Mutating a nanobody against a WGR domain-containing protein

A glutamate projects from a helix of the target, a WGR domain-containing protein from Chloroflexota, and the starting nanobody gathers the backbone of its CDR2 loop around it. All structures here are predictions, and the binding outcomes are computed from their interfaces rather than measured.

Target sequence: MRTLYTGHVTIGRRTVHSFTYAETLYEAEEQLADILQRYIRDRYRLAASLVLPRISVVSRPHGWSLPGGPFLPGTSRQYAQRYASQPHPDALPEGLVYESEAANTP

Starting nanobody: QWQLVESGGGLVQAGGSLRLSCTASGFTVSDYYMGWYRQTAGNEREWVAFIFVGGYTFYADSVKGRFTISRDNAKNTVYLQMNSLKPEDTAVYYCAARPAGEPGPSWGQGTPVTVSS

Structure prediction before any mutation:
């Protein structure tokens, strides 16, 4: 059963987020580390060696609300039921990268 | 109190192998991001390998295919298997533990590795 995993990393005053539905934490770590380090390399020009050790990946089997974004259900089946039948701007593609302000702003 | 103890360093000829060990006390290695760094005189520490909480591993380009990070949760120990060693691998090797999203809270004392040509 594929469940929700969220990944994030904070760079300065910004937190970069992504998510995936995966069968294991290992699979989620592989996918989210790749997504986040590539995004941060391209956007912030930071080397993987500065990014990878700072990434957090968290299991969210009951769902999670992205900061300032939509609710993500805990399973891939529930995600498909909620969003795939709705041509709605709130639906996020799996693996989308999202930025928010860090919890402690300057 | 957190402690990390590295061992297994020494002198080895180029092309040889070593296995470094890092035994933790005060915390469980499988709950933390664990990694190896190395440092040569006059330079900053450079990361070598990481193992994530779920077991996914990642390596610096300079060691890919030659080094393998692993852990033994029963012994609360992280290993770095170093094969096909080169003189450029000569450094003091440090084990580190980090909570997710934070700077690492501690380093071991380091274990020196010398690779002779």
């Amino acid at each position: 059963m594929r469940t929700l995993y969220t990944g994030h990393v904070t760079i300065g005053r910004r937190t970069v987020h992504s998510f995936t539905y995966a069968e294991t934490l290992y699979e989620a770590e592989e996918q989210l580390a790749d997504i986040l380090q590539r995004y941060i390399r391209d956007r912030y020009r930071l080397a993987a060696s500065l990014v990878l050790p700072r990434i957090s990946v968290v299991s969210r089997p009951h769902g999670w609300s992205l900061p300032g974004g939509p609710f993500l259900p805990g399973t891939s089946r529930q995600y498909a039921q909620r969003y795939a039948s709705q041509p709605h701007p709130d639906a996020l593609p799996e693996g989308l990268v999202y930025e928010s302000e860090a919890a402690n702003t300057p | 109190q957190w402690q990390l103890v590295e061992s297994g360093g020494g002198l080895v000829q180029a092309g040889g192998s070593l296995r470094l060990s890092c035994t933790a006390s005060g915390f469980t290695v499988s709950d933390y991001y664990m990694g190896w760094y190395r440092q040569t005189a006059g330079n900053e520490r450079e990361w070598v390998a990481f193992i994530f909480v779920g077991g996914y591993t990642f390596y610096a380009d300079s060691v890919k295919g030659r080094f393998t990070i692993s852990r033994d949760n029963a012994k609360n120990t992280v290993y770095l298997q170093m094969n096909s060693l080169k003189p450029e691998d000569t450094a003091v090797y440090y084990c580190a533990a980090r909570p997710a999203g934070e700077p690492g809270p501690s380093w071991g004392q380091g274990t020196p590795v010398t690779v002779s040509s």

Numbering runs sequentially along each chain, not by an antibody scheme. The glutamate is target E29, hydrogen-bonded to the backbone of binder V53, G54, G55 and Y56. Each step tests a mutation on the incumbent, the best design so far.

Step 1 is G54W, which ranks lower than the start. Binder G54 offers a backbone hydrogen bond to target E29, whereas the tryptophan variant cannot be placed reliably. A large ring may crowd this turn.

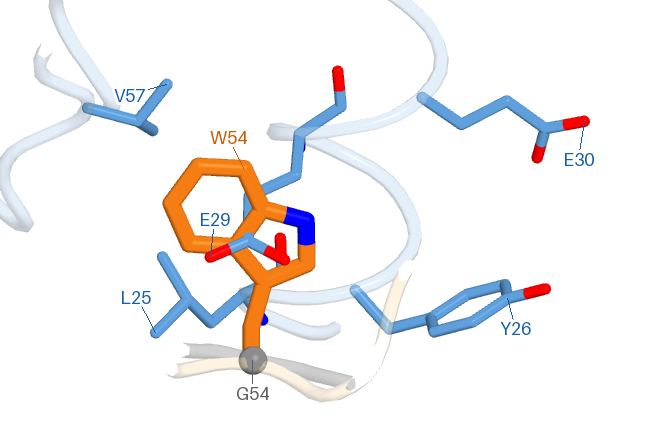
G54W laid onto the earlier design's pose, with the old residue gray, the new one orange, and target L25, Y26, E29, E30 and V57 blue. The close-ups each come from a single predicted structure, whose polar contacts are dashed; the text follows the consensus of the predictions, so the two can differ.

Step 2, G54I, is expected to reduce affinity. A dependable pose is again missing. Branched isoleucine restricts the backbone, perhaps disfavoring the shape with which glycine reaches target E29.

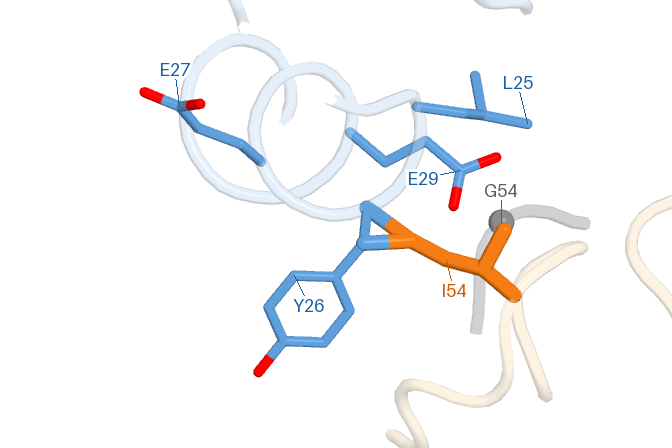
G54I beside target L25, Y26, E27 and E29.

With F52K in step 3, predicted affinity is lower. Binder F52 rests against target E29 and A33. Lysine could in principle pair with the glutamate, but no clear binding mode emerges, suggesting that ring packing matters more here than opposite charge.

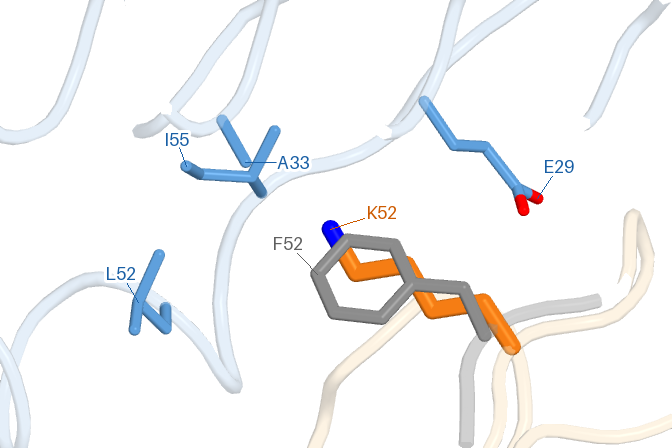
F52K with target E29, A33, L52 and I55.

Step 4, V53T, ranks higher and becomes the incumbent. Valine leans on target L25 and bonds to E29 through its backbone; threonine only grazes both. Binder W47 gains packing against target P53, while binder Y33 loses its contacts with target I55. A similarly sized but polar side chain may suit the glutamate's surroundings, though these mixed changes do not clearly explain the gain.

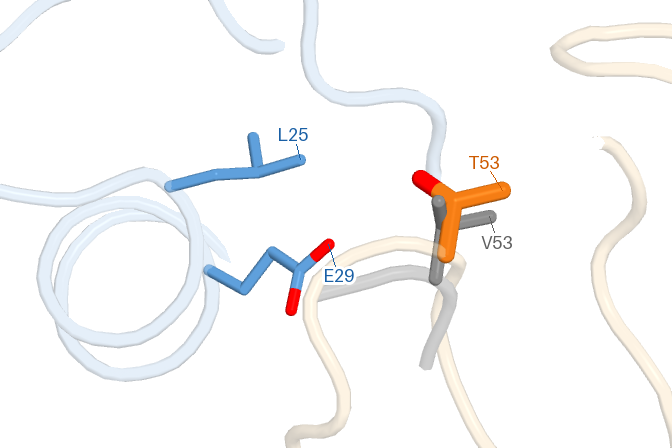
V53T near target L25 and E29.

The F52Q variant of step 5 is expected to be a much weaker binder. In the incumbent, the ring lies against target E29, I55 and V57; with glutamine, the pose is uncertain. As with lysine, a flexible polar chain seems a poor substitute for a broad hydrophobic face.

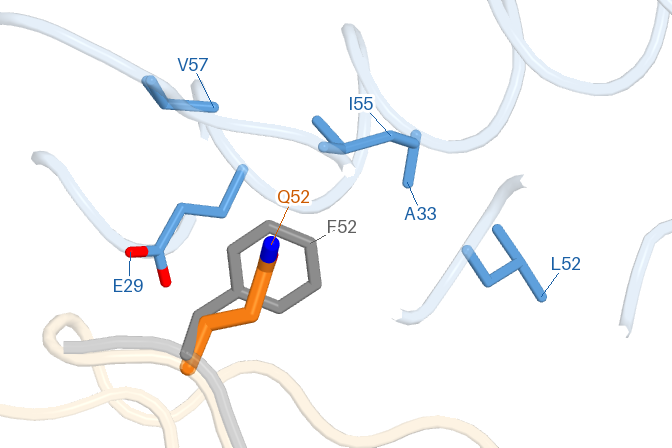
F52Q among target E29, A33, L52, I55 and V57.

Step 6, Y56G, ranks far lower. Binder Y56 covers target Y26, E29 and E30, and its backbone bonds to E29. Glycine leaves no trustworthy pose, probably because it removes that packing surface and loosens the loop.

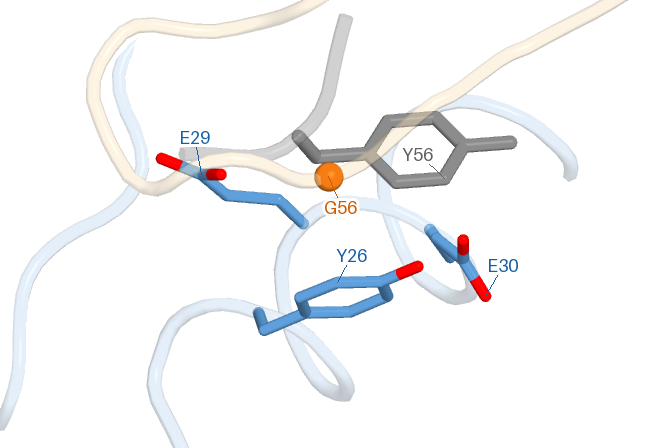
Y56G with target Y26, E29 and E30.

In step 7, G55T is expected to reduce affinity sharply. Binder G55 contributes a backbone bond to target E29, and the threonine variant has no well-defined placement. The turn may need backbone angles that glycine adopts easily and threonine resists.

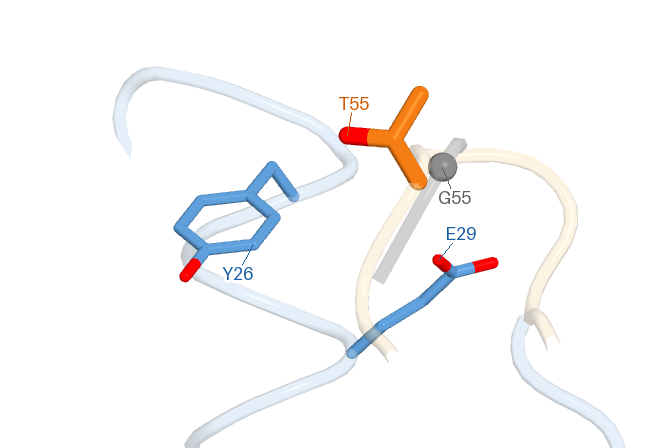
G55T beside target Y26 and E29.

Step 8 introduces Y33R in CDR1, and predicted affinity is far lower. The tyrosine sits against target S56 and hydrogen-bonds to the backbone of V57, on a strand. Arginine can donate hydrogen bonds too, yet gives no reliable pose, perhaps because it lacks the ring's fixed reach.

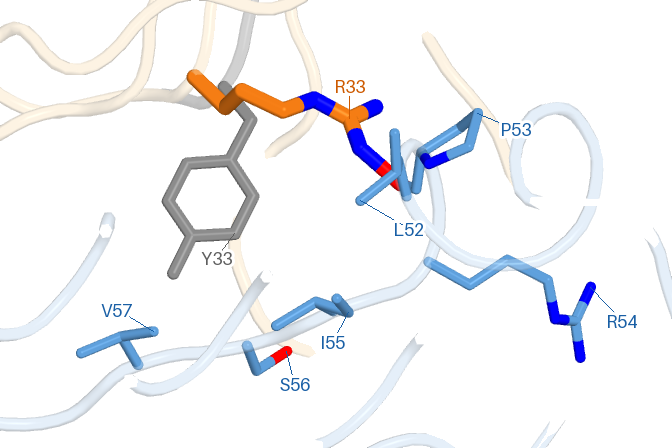
Y33R along target residues L52 to V57.

Step 9, G101E in CDR3, is expected to enhance affinity and is carried forward. Glycine only brushes target S56, and glutamate only brushes target V58. Neighboring binder A100, however, gains a backbone hydrogen bond to target S56, so the benefit may come indirectly, from how the loop sits.

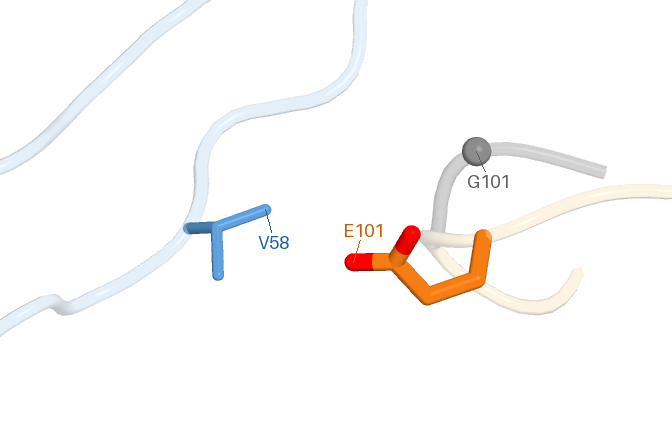
G101E near target V58, with the old binder laid onto the new pose.

A100P, in step 10, ranks higher and joins the incumbent. Proline keeps alanine's backbone bond to target S56, and binder F52 picks up packing against target V57 in this comparison. Proline's ring limits backbone motion and may hold CDR3 in a suitable shape.

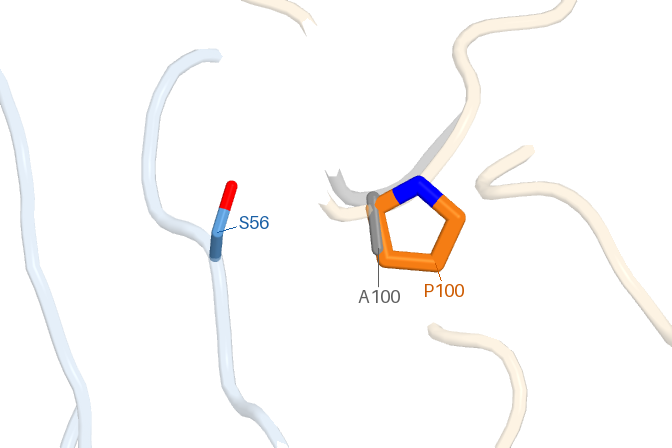
A100P beside target S56.

Step 11 makes Y33W, which ranks far lower. Tyrosine's contacts with target S56 and V57 give way to an uncertain pose. Taken with arginine, this suggests that the strand favors tyrosine's particular combination of ring size and hydroxyl.

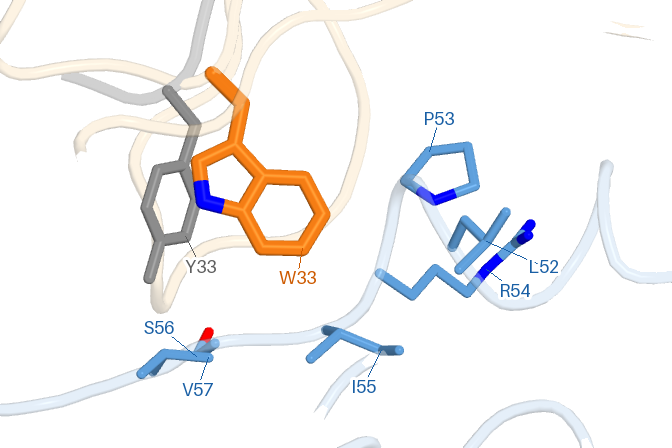
Y33W along target residues L52 to V57.

With G54A in step 12, predicted affinity is much lower. Alanine keeps the backbone bond to target E29 and adds packing against L25 and Y26. Binder T53 also gains a bond to E29, and binder E101 settles against target V58. However, binder G55 loses its backbone bond to E29, and binder F52 leaves target V57. Even a methyl group appears to disturb the turn, and the added contacts do not compensate.

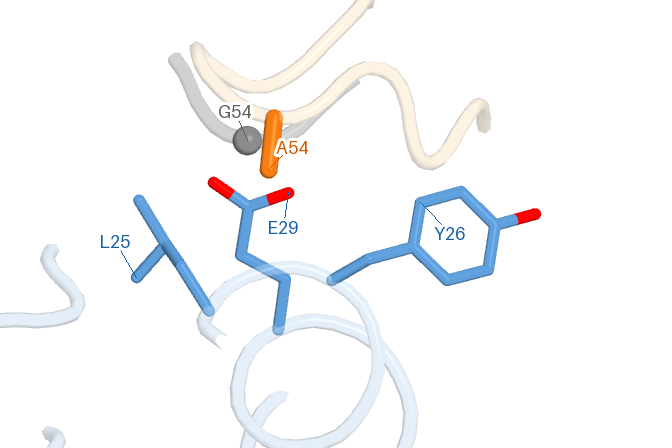
G54A with target L25, Y26 and E29.

The F58W variant of step 13 is expected to be a weaker binder. Phenylalanine touches target A33 and L52, while tryptophan retains only L52. Binder T53 gains a hydrogen bond to target E29, and binder F52 loses target V57. The larger ring may fit this spot less comfortably.

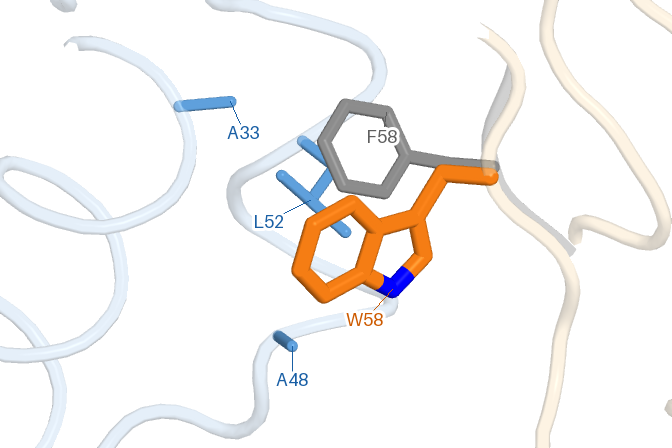
F58W near target A33, A48 and L52.

Step 14, F58V, is expected to give a stronger binder and is kept. Valine also retains only target L52. Binder T53 gains its bond to target E29, while binder F52 loses target A33 and V57. These changes closely resemble those with tryptophan, so the contacts do not explain the opposite outcomes; a compact hydrophobic group may simply be easier to accommodate.

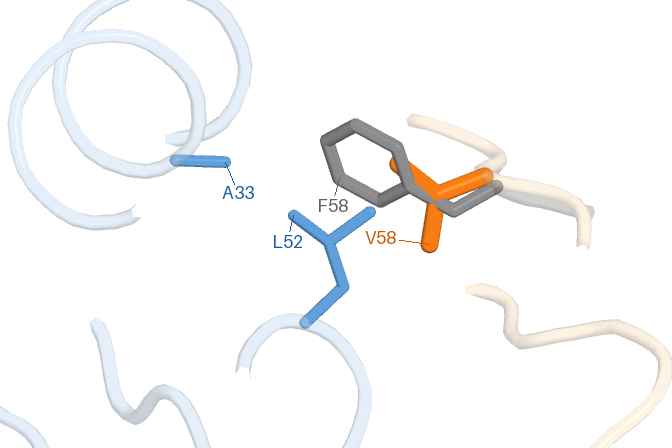
F58V near target A33 and L52.

In step 15, Y56N ranks lower. Asparagine preserves tyrosine's contacts with target Y26, E29 and E30 and adds a hydrogen bond to the Y26 backbone, but binder T53 loses its bond to E29. That loss, or the smaller packing surface, may outweigh the addition.

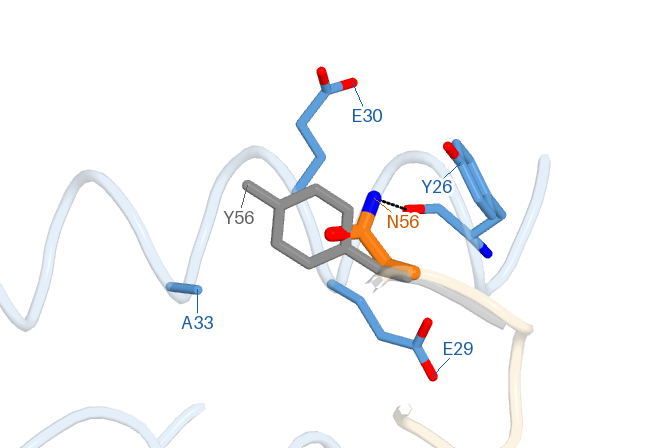
Y56N with target Y26, E29, E30 and A33.

Step 16, Y56W, is expected to reduce affinity. Tryptophan keeps tyrosine's contacts and extends to target A33, but binder G55 loses its backbone bond to target E29. The extra bulk plausibly shifts the turn.

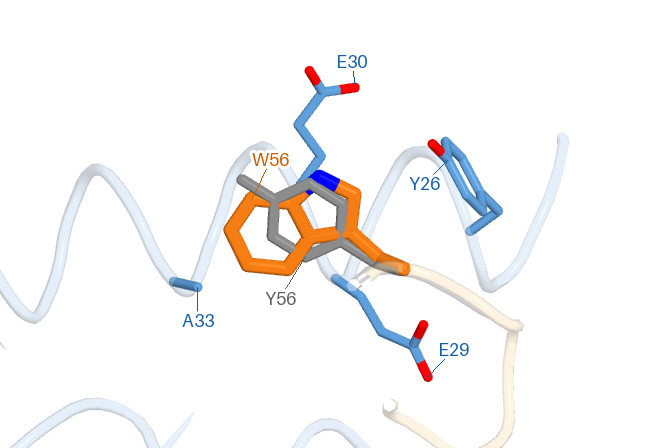
Y56W with target Y26, E29, E30 and A33.

The best design overall is the incumbent from step 14. It carries V53T, F58V, A100P and G101E, ranks far higher than the start, and has a confidently predicted interface.

Final nanobody: QWQLVESGGGLVQAGGSLRLSCTASGFTVSDYYMGWYRQTAGNEREWVAFIFTGGYTVYADSVKGRFTISRDNAKNTVYLQMNSLKPEDTAVYYCAARPPEEPGPSWGQGTPVTVSS

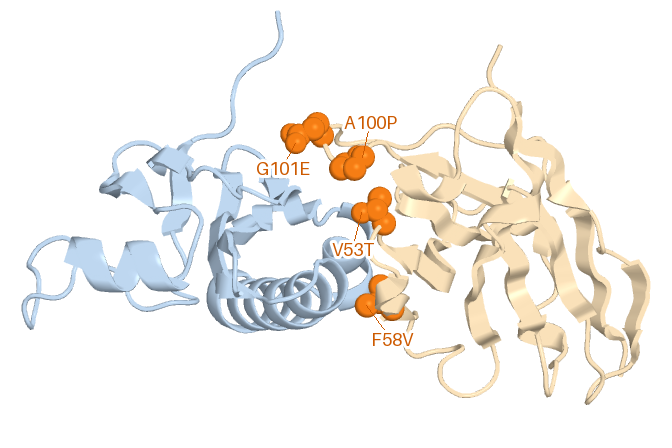
The whole final complex, with the target pale blue, the binder pale orange, and side chains that differ from the start as orange spheres.

The predictions favor a binder that cradles target E29 with the backbone of residues 53 to 56. They prefer threonine at 53, whose hydroxyl adds a hydrogen bond in the final model, glycines at 54 and 55, and tyrosine at 56 against the helix. Alongside, they favor phenylalanine at binder position 52, against target E29 and I55, and compact valine at 58, against target L52.

Across the rest of the site, the predictions favor binder Y33 for the target's V57 backbone, with proline at 100 and glutamate at 101 in CDR3. Binder W47 and F50 rest on target P53, and binder R98 hydrogen-bonds to target P53, I55 and S56, although no step tests those binder positions. The changes to avoid, by these predictions, are side chains on the glycine turn, flexible polar residues at 52, extra bulk at 58, and replacement of the tyrosines at 33 and 56.